# Fitting an antibody to a Burkholderia Cro/CI regulator

How does an antibody hold a surface where positive and negative charges lie beside small nonpolar patches? Covering the patches is useful, but burying a charge without a partner is costly. That is the problem posed by this site on a Cro/CI family transcriptional regulator from Burkholderia, formed by helices and their adjoining loops.

Target sequence: MNKLLAFINGMAVAARANFCARIGASEGYLRKAISVGHNLGAGLCVRIERESSHEVTRRDLRPDDWQDIWPELTEQKEVA

Starting antibody Fv: VH: QVQLVQSGAEVKKPGSSVKVSCKASGGTFRNHTISWVRQAPGQGLEWMGGIFARYGTTNYAQKFQGRVTITADESSAYMELSSLRSEDTAVYYCATIDYRSGRDALDYWGQGTLVTVSS VL: DIQMTQSPSTLSASVGDRVTITCRASQNIENYLAWYQQKPGKAPNLLIYKADKLYTGVPSRFSGSGSGTEFTLTISSLQPDDLATYYCQQSFFLRTFGQGTKVEVK

Structure prediction before any mutation:
């Protein structure tokens, strides 16, 4: 969630408004969820990942449970 | 392993533009972001920007915003730098991140393209 | 922008020495840090990601540590093949490289 905050704060105001429109959530909602530590819904996480050009990933947004939501993202362990 | 092959060296005049290409050998950029990183002679590495090829979404370093344009298709990425100056003389690298790896790090690099800007 | 500062800028060490390179971020970047090795005339290659995870195929004498604002790359026993410049790179907000540390082998 701290990556999302940094990404939002790094955008110009007009770009921020466009980003929020493309993901279907208000800036106020995002900032409140970050502030109180509430998880974002899985669909919103996917849209944030897409619209940020993978600067903020689903793993960044759901660090504690992304494996339960998106098991297909689990990196296969390679034999070293 | 995906290999990245870049276009050849270029000599440019100040005020012109350069477009450098990066091609995936034996694969595509479907699950990757592609970054462009430059290195001036005797200097360190400098990230310029990146693109997620599948959707065409981009991010640029503030220093290059307005002068750099990054585009991509299924197997190639392009970086165009406009209004060239002598300090833009550098080797330009493309490098990838497989976004599904979770490493968030540049794991495959092209061989580099020397761009020389001289008056 | 997040600035990354490496120290030292240059070091010389003997084969077998323990070598330590430090990278400091201008703000908290959690563990969003990678280390790269660049040999003369070559493209960089990845050594360490997420501050302390060894990339596939990298010798185990390389290790990374740290979080927040201060990070360390350690080479436990320097080898002649480790002649290179080493870069840290943050990915917390966009990407920024440190200025590099040149390692010379005596």
């Amino acid at each position: 969630m701290n990556k999302l905050l940094a990404f939002i704060n790094g955008m110009a105001v007009a770009a921020r408004a466009n980003f929020c429109a493309r993901i279907g959530a208000s800036e106020g909602y995002l900032r409140k969820a970050i502030s109180v530590g509430h998880n974002l819904g899985a669909g919103l996480c996917v849209r944030i990942e897409r619209e940020s050009s993978h600067e903020v990933t689903r793993r960044d947004l759901r660090p504690d449970d992304w494996q339960d939501i998106w098991p297909e993202l689990t990196e296969q362990k390679e034999v070293a | 392993q995906v290999q990245l092959v870049q276009s050849g060296a270029e000599v440019k005049k100040p005020g012109s533009s350069v477009k450098v290409s990066c091609k995936a050998s034996g694969g595509t950029f479907r699950n990757h972001t592609i970054s462009w990183v430059r290195q001036a002679p005797g200097q360190g590495l400098e990230w310029m920007g990146g693109i997620f090829a599948r959707y065409g979404t981009t991010n640029y370093a503030q220093k290059f915003q307005g002068r750099v344009t990054i585009t991509a298709d299924e197997s190639s990425a392009y970086m165009e730098l406009s209004s060239l100056r002598s300090e833009d003389t550098a080797v330009y690298y493309c490098a990838t991140i497989d976004y599904r790896s979770g490493r968030d790090a540049l794991d495959y690099w092209g061989q580099g393209t020397l761009v020389t800007v001289s008056s | 922008d997040i600035q990354m500062t490496q120290s030292p800028s240059t070091l010389s060490a003997s084969v077998g020495d323990r070598v330590t390179i430090t990278c400091r971020a201008s703000q908290n970047i959690e563990n969003y840090l990678a280390w790269y090795q660049q040999k003369p005339g070559k493209a960089p290659n990845l050594l360490i990601y997420k501050a302390d995870k060894l990339y596939t195929g990298v010798p185990s004498r390389f290790s990374g540590s740290g979080s927040g604002t201060e990070f360390t790359l350690t080479i436990s026993s320097l080898q002649p093949d480790d002649l290179a410049t080493y870069y840290c790179q943050q990915s917390f907000f966009l990407r920024t490289f440190g200025q590099g540390t040149k390692v010379e082998v005596k």

Every structure and outcome here comes from computation, and none has been measured experimentally. Numbering runs sequentially along each chain. Antibody residues are marked heavy or light, and all others belong to the target. Each trial is compared with the reference, the best design so far, which is initially the starting antibody.

## Heavy CDR2 and light CDR3

What happens with heavy Arg30 to Asp, heavy Phe52 to Tyr and heavy Thr57 to Val together? The arginine has no steady contact, the phenylalanine rests on Ser53 and His54, and the threonine on Ser53. The variant comes out behind in the prediction. The tyrosine additionally reaches Arg50 and the valine Glu51, while the aspartate stays free. These added contacts do not explain the loss.

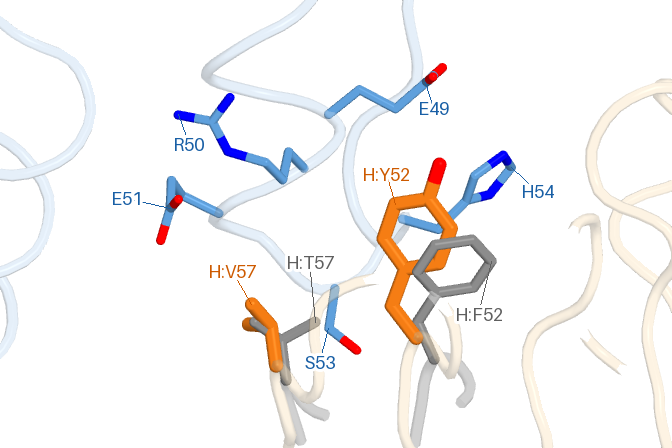
Heavy Phe52 to Tyr and Thr57 to Val near Arg50, Glu51, Ser53 and His54, with old side chains gray, new ones orange and target residues blue. Here and below, any dashes link polar atoms that lie close in one sampled model; the text follows the consensus of the predictions, so the two can differ.

How do heavy Asn59 to Glu, heavy Ser101 to Ala and light Phe92 to Tyr fare? The asparagine hydrogen-bonds to the Ser52 backbone, the serine makes a backbone hydrogen bond with target Arg59, and the phenylalanine covers Asn2, Lys3 and Ala6. Predicted affinity is far lower, and no reliable pose emerges. Repulsion between the new glutamate and Glu55 is plausible, though any of the edits could be responsible.

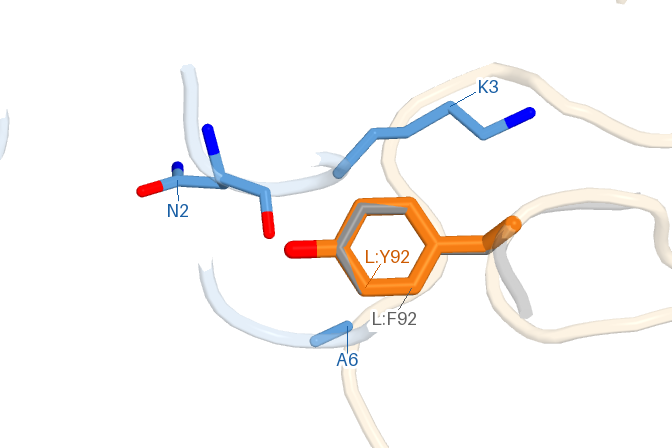
Light Phe92 to Tyr, overlaid on the reference pose beside Asn2, Lys3 and Ala6.

Light Phe93 lies against Ala6, Phe7 and Gly10, so what does light Phe93 to Tyr do? The prediction hardly moves. The ring keeps its place and adds a hydrogen bond to the Gly10 backbone, which perhaps only repays the water its hydroxyl gives up.

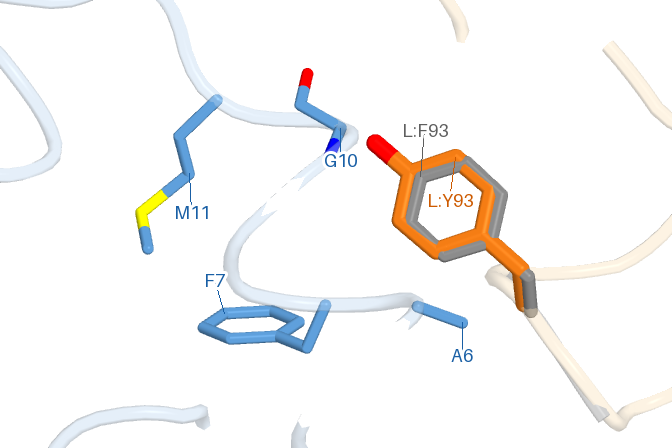
Light Phe93 to Tyr beside Ala6, Phe7, Gly10 and Met11.

What about heavy Asn59 to Arg with heavy Tyr99 to Gln, replacing the Ser52 backbone partner and a ring resting on His54? This pair outperforms the reference in silico and takes its place. The arginine lies against Phe7 and forms a salt bridge with Glu55, while the glutamine still meets His54. Arginine's long stem and charged tip probably suit these neighbors, outweighing losses that include heavy Arg103's bridge to Glu75, but neither edit is tested alone.

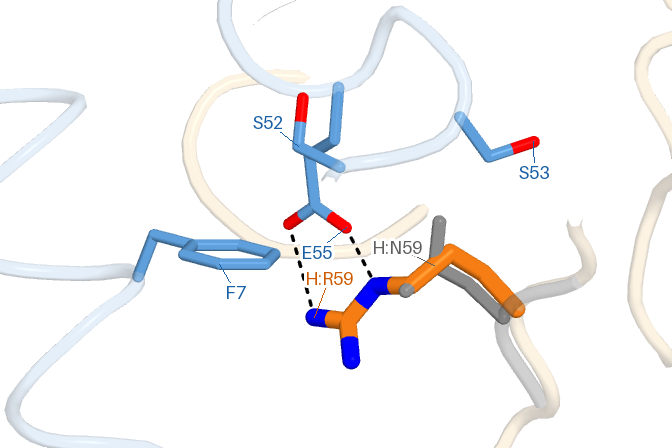
Heavy Asn59 to Arg among Phe7, Ser52, Ser53 and Glu55.

How does light Phe92 to Ile affect a position that covers Asn2, Lys3 and Ala6 and now makes a backbone hydrogen bond with Lys3? It is predicted to bind more weakly. The hydrogen bond and Ala6 contact disappear, although others form elsewhere. A side chain that branches close to the backbone may fit poorly against this helix.

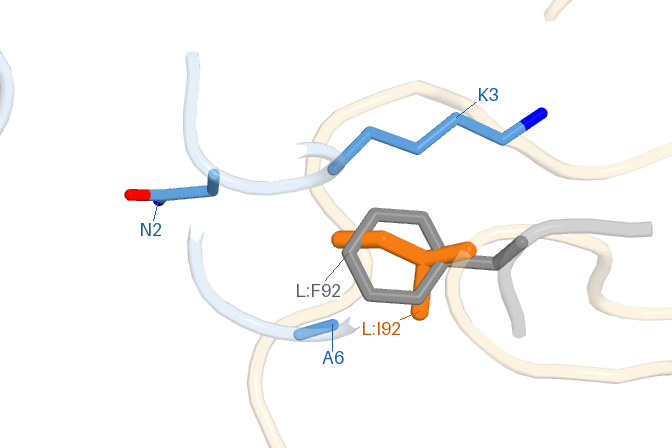
Light Phe92 to Ile beside Asn2, Lys3 and Ala6.

Heavy Thr57 touches and hydrogen-bonds to Ser53; what follows when heavy Thr57 to Ser removes its methyl group? The two designs finish about level in the prediction. Serine keeps a hydrogen bond to Ser53, but the pose shifts, with heavy Arg59 leaving Phe7 and heavy Asp104 pairing with Lys3. Gains and losses may cancel.

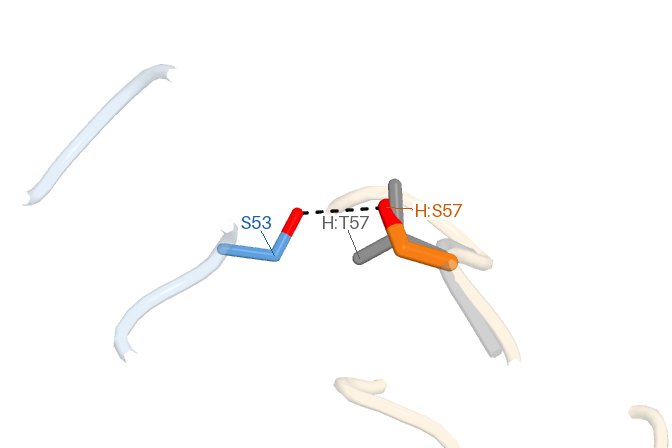
Heavy Thr57 to Ser at Ser53, with the old binder overlaid on the new pose.

## Heavy CDR3 and the target's tail

Does heavy Tyr108 to Ile matter, given that the tyrosine has no lasting target contact? Predicted affinity is essentially unchanged. Isoleucine finds no partner either, suggesting that this position lies outside the working interface.

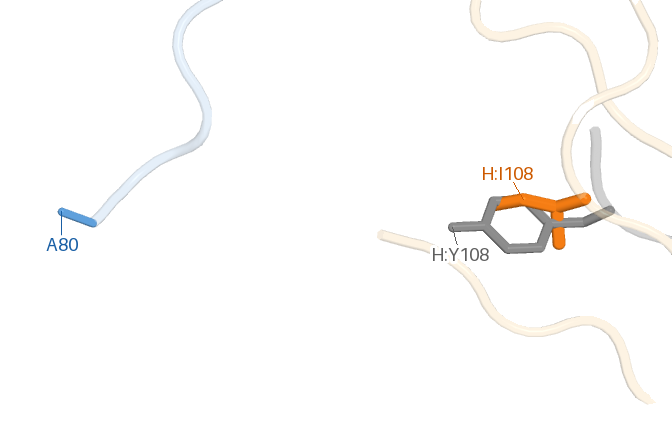
Heavy Tyr108 to Ile, shown with Ala80.

What comes of heavy Thr58 to Val with heavy Arg100 to Val? The threonine grazes Ser53, while the arginine touches Gln76 and makes a backbone hydrogen bond with target Arg59. The combination is expected to reduce affinity. These contacts all persist, but heavy Asp98 now sits near Glu78, and the like charges may repel.

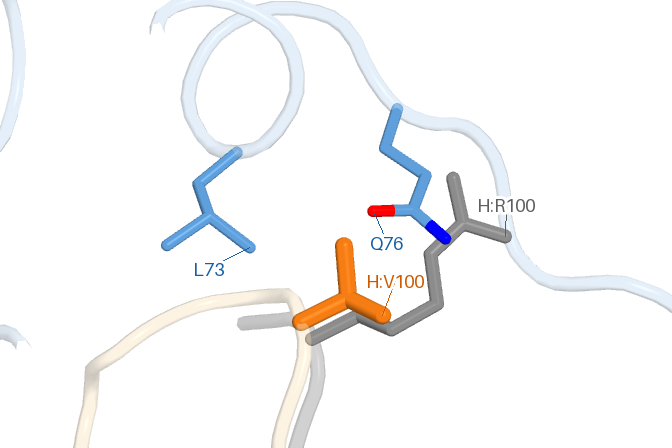
Heavy Arg100 to Val beside Leu73 and Gln76.

Would heavy Tyr108 to Leu behave differently at that unengaged position? It comes out roughly even in silico. Like isoleucine, leucine makes no steady contact, so the ring appears dispensable.

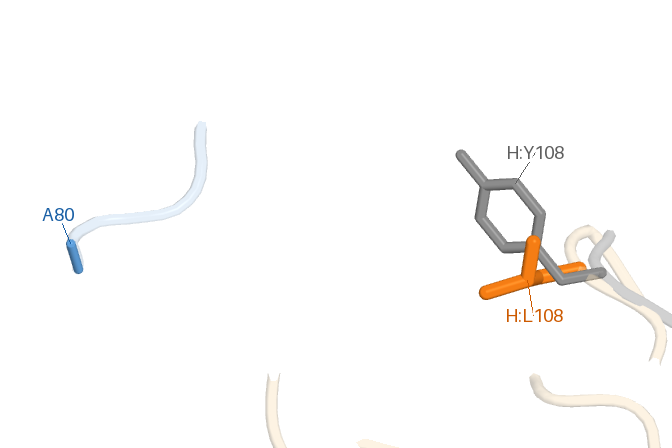
Heavy Tyr108 to Leu, shown with Ala80.

And heavy Arg103 to Tyr with heavy Tyr108 to Ser, when neither old residue steadily touches the target? The variant underperforms in silico. The new tyrosine only brushes Lys77 and the serine stays free, so direct contacts offer little explanation. Removing a positive charge near the tail's glutamates might contribute.

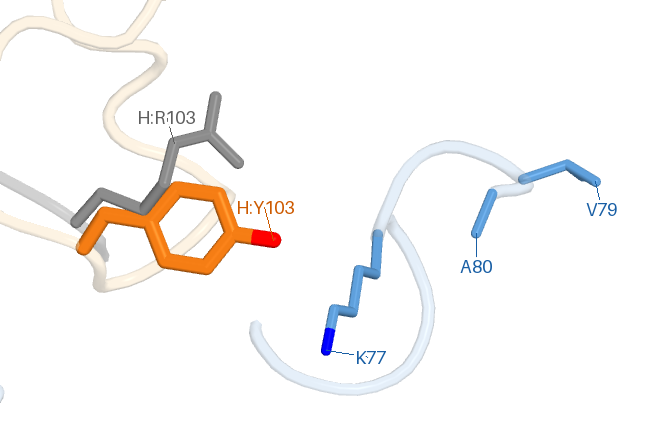
Heavy Arg103 to Tyr near Lys77, Val79 and Ala80.

## Around the target's charged side chains

What if heavy Tyr55 to Met accompanies heavy Arg59 to Leu? The tyrosine rests on Arg50, and the arginine spans Phe7 and Glu55. Predicted affinity is lower. Methionine still meets Arg50, while leucine touches Phe7, Ser53 and Glu55 but cannot form a salt bridge. Light Arg95 pairs with Glu55 instead, yet crowding that acid with a nonpolar group may be costly, as may losing the tyrosine ring.

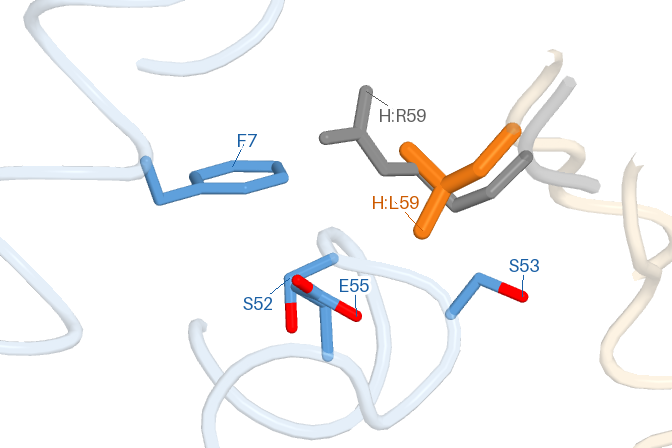
Heavy Arg59 to Leu among Phe7, Ser52, Ser53 and Glu55.

Neither residue replaced by heavy Asp98 to Tyr and light Tyr55 to Lys has a regular partner, so what changes? The design falls behind in the prediction. The new tyrosine leans on Glu78 and the lysine touches nothing consistently, leaving the cause unclear.

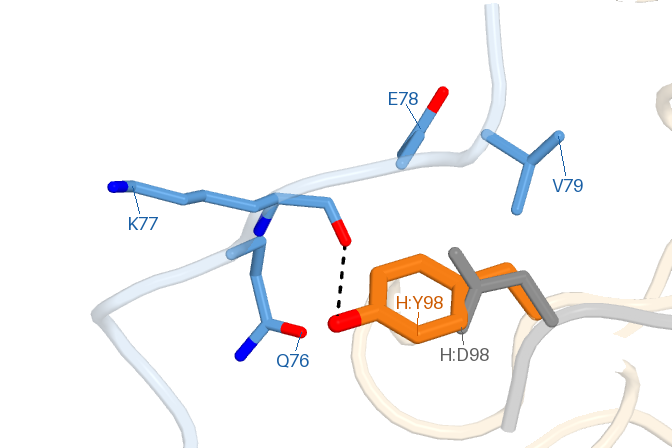
Heavy Asp98 to Tyr beside Gln76, Lys77, Glu78 and Val79.

How does light Phe92 to Met fare in the ring's place over Asn2, Lys3 and Ala6? The computed result is about the same as the reference's. Methionine loses the same contacts as isoleucine did, so those losses cannot explain the difference between them. Its flexible, unbranched chain may simply settle more easily.

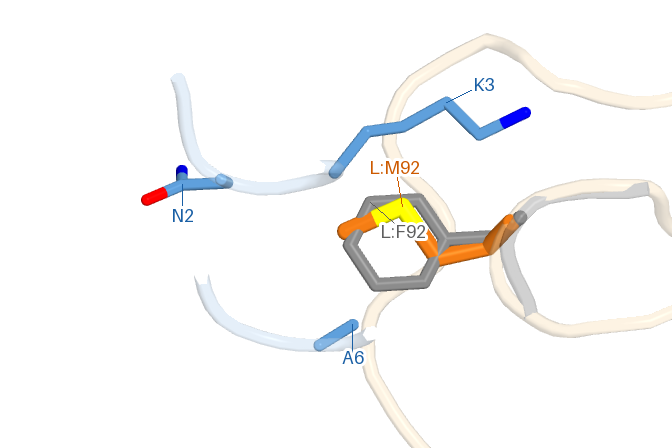
Light Phe92 to Met beside Asn2, Lys3 and Ala6.

What results from heavy Thr33 to His with light Tyr32 to Val? The threonine skims Ser53 and His54, while the tyrosine lies against Lys3 and Asp60 and hydrogen-bonds to the latter. The variant is predicted to bind far more weakly, with no trustworthy pose. Valine lacks tyrosine's reach and hydroxyl, and histidine could crowd the target's loop; either might be the cause.

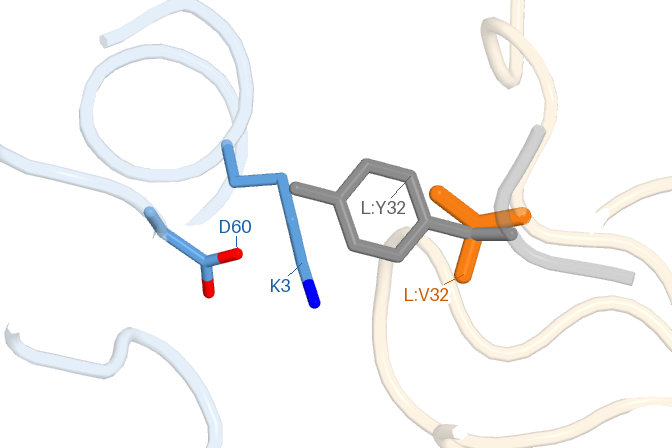
Light Tyr32 to Val, shown with Lys3 and Asp60.

## The heavy loops around His54

Heavy Phe52 now rests only on His54, so what does heavy Phe52 to Trp bring? This single edit is expected to enhance affinity, and the variant becomes the reference. Tryptophan spreads across Glu49, Arg50, Ser53 and His54 and makes a backbone hydrogen bond with Ser53, although heavy Thr57 loses a bond to that serine. The broader ring probably covers this junction of helix and loop more completely. Tyrosine also reached Arg50, but other edits obscured its effect.

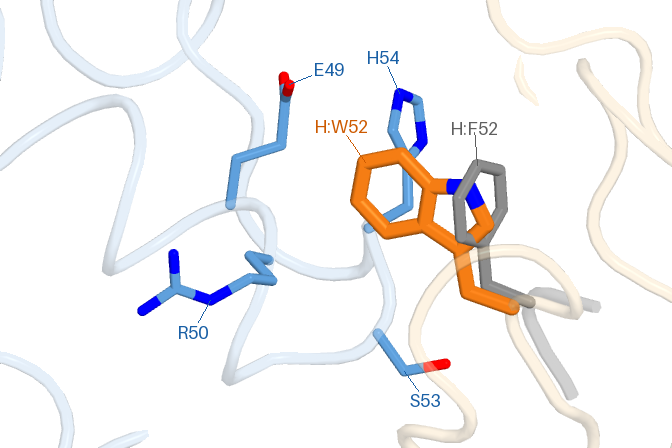
Heavy Phe52 to Trp against Glu49, Arg50, Ser53 and His54.

What does heavy Arg100 to Leu do where the arginine makes a backbone hydrogen bond with target Arg59? Predicted affinity holds about steady. Leucine keeps the bond and touches Gln76, suggesting that the backbone matters more here than the charge. The earlier loss with valine could reflect its branching or its companion edit.

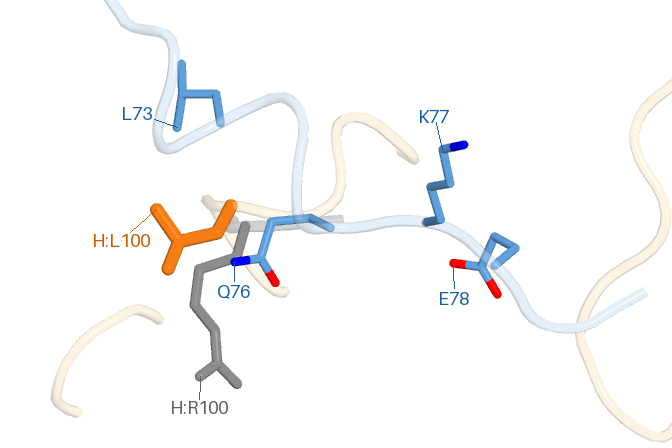
Heavy Arg100 to Leu near Leu73, Gln76, Lys77 and Glu78.

How do heavy Thr58 to Tyr, heavy Asp98 to Gln and heavy Gln99 to Thr combine? The old threonine grazes Ser53, the aspartate brushes Lys77, and the old glutamine rests on His54. The variant comes out ahead in the prediction and becomes the reference. The new threonine touches His54 and adds a backbone hydrogen bond to it, while heavy Asp104 pairs with Lys3. The tyrosine still only grazes Ser53, and the new glutamine has no steady partner. A closer fit at His54 or one less acid near Glu78 may help, but the credit is shared.

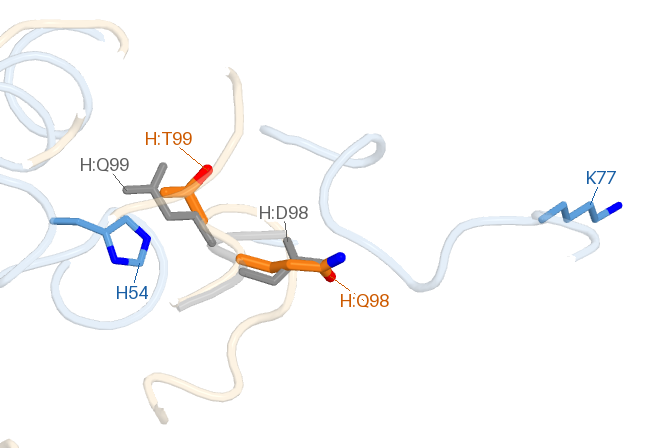
Heavy Gln99 to Thr and Asp98 to Gln, shown with His54 and Lys77.

## What this target wants

That design is the best overall, with a confidently modelled interface and predicted affinity far above the starting antibody's. It carries heavy Trp52, Tyr58, Arg59, Gln98 and Thr99, with the light chain unchanged.

Final antibody Fv: VH: QVQLVQSGAEVKKPGSSVKVSCKASGGTFRNHTISWVRQAPGQGLEWMGGIWARYGTYRYAQKFQGRVTITADESSAYMELSSLRSEDTAVYYCATIQTRSGRDALDYWGQGTLVTVSS VL: DIQMTQSPSTLSASVGDRVTITCRASQNIENYLAWYQQKPGKAPNLLIYKADKLYTGVPSRFSGSGSGTEFTLTISSLQPDDLATYYCQQSFFLRTFGQGTKVEVK

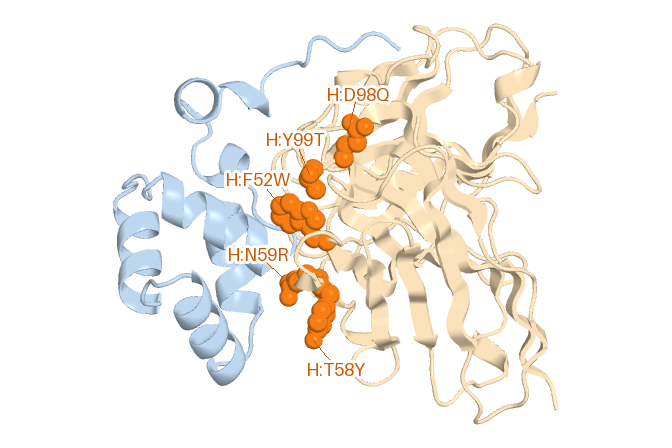
The final complex, with the target pale blue, the binder pale orange and side chains that differ from the start as orange spheres.

The predictions favor a broad aromatic ring at heavy 52, over Glu49, Arg50, Ser53 and His54, the only gain traced to a single edit. They also favor a long, positive side chain at heavy 59, reaching Phe7 and Glu55. Small hydroxyl-bearing residues suit heavy 57 beside Ser53 and, less certainly, heavy 99 beside His54. Heavy Tyr55 on Arg50 and heavy Asp104 opposite Lys3 round out the modelled interface.

On the light chain, the predictions favor keeping Tyr32 between target Lys3 and Asp60, phenylalanine or methionine at light 92, and an aromatic ring at light 93 against the target's first helix. Heavy 100 tolerates leucine, and heavy 108 accepts either leucine or isoleucine.

They argue against isoleucine at light 92 and, from combined edits only, against an acid or leucine at heavy 59 and against shrinking light 32 while enlarging heavy 33. Extra contacts with the target's tail bring no predicted gain on this evidence.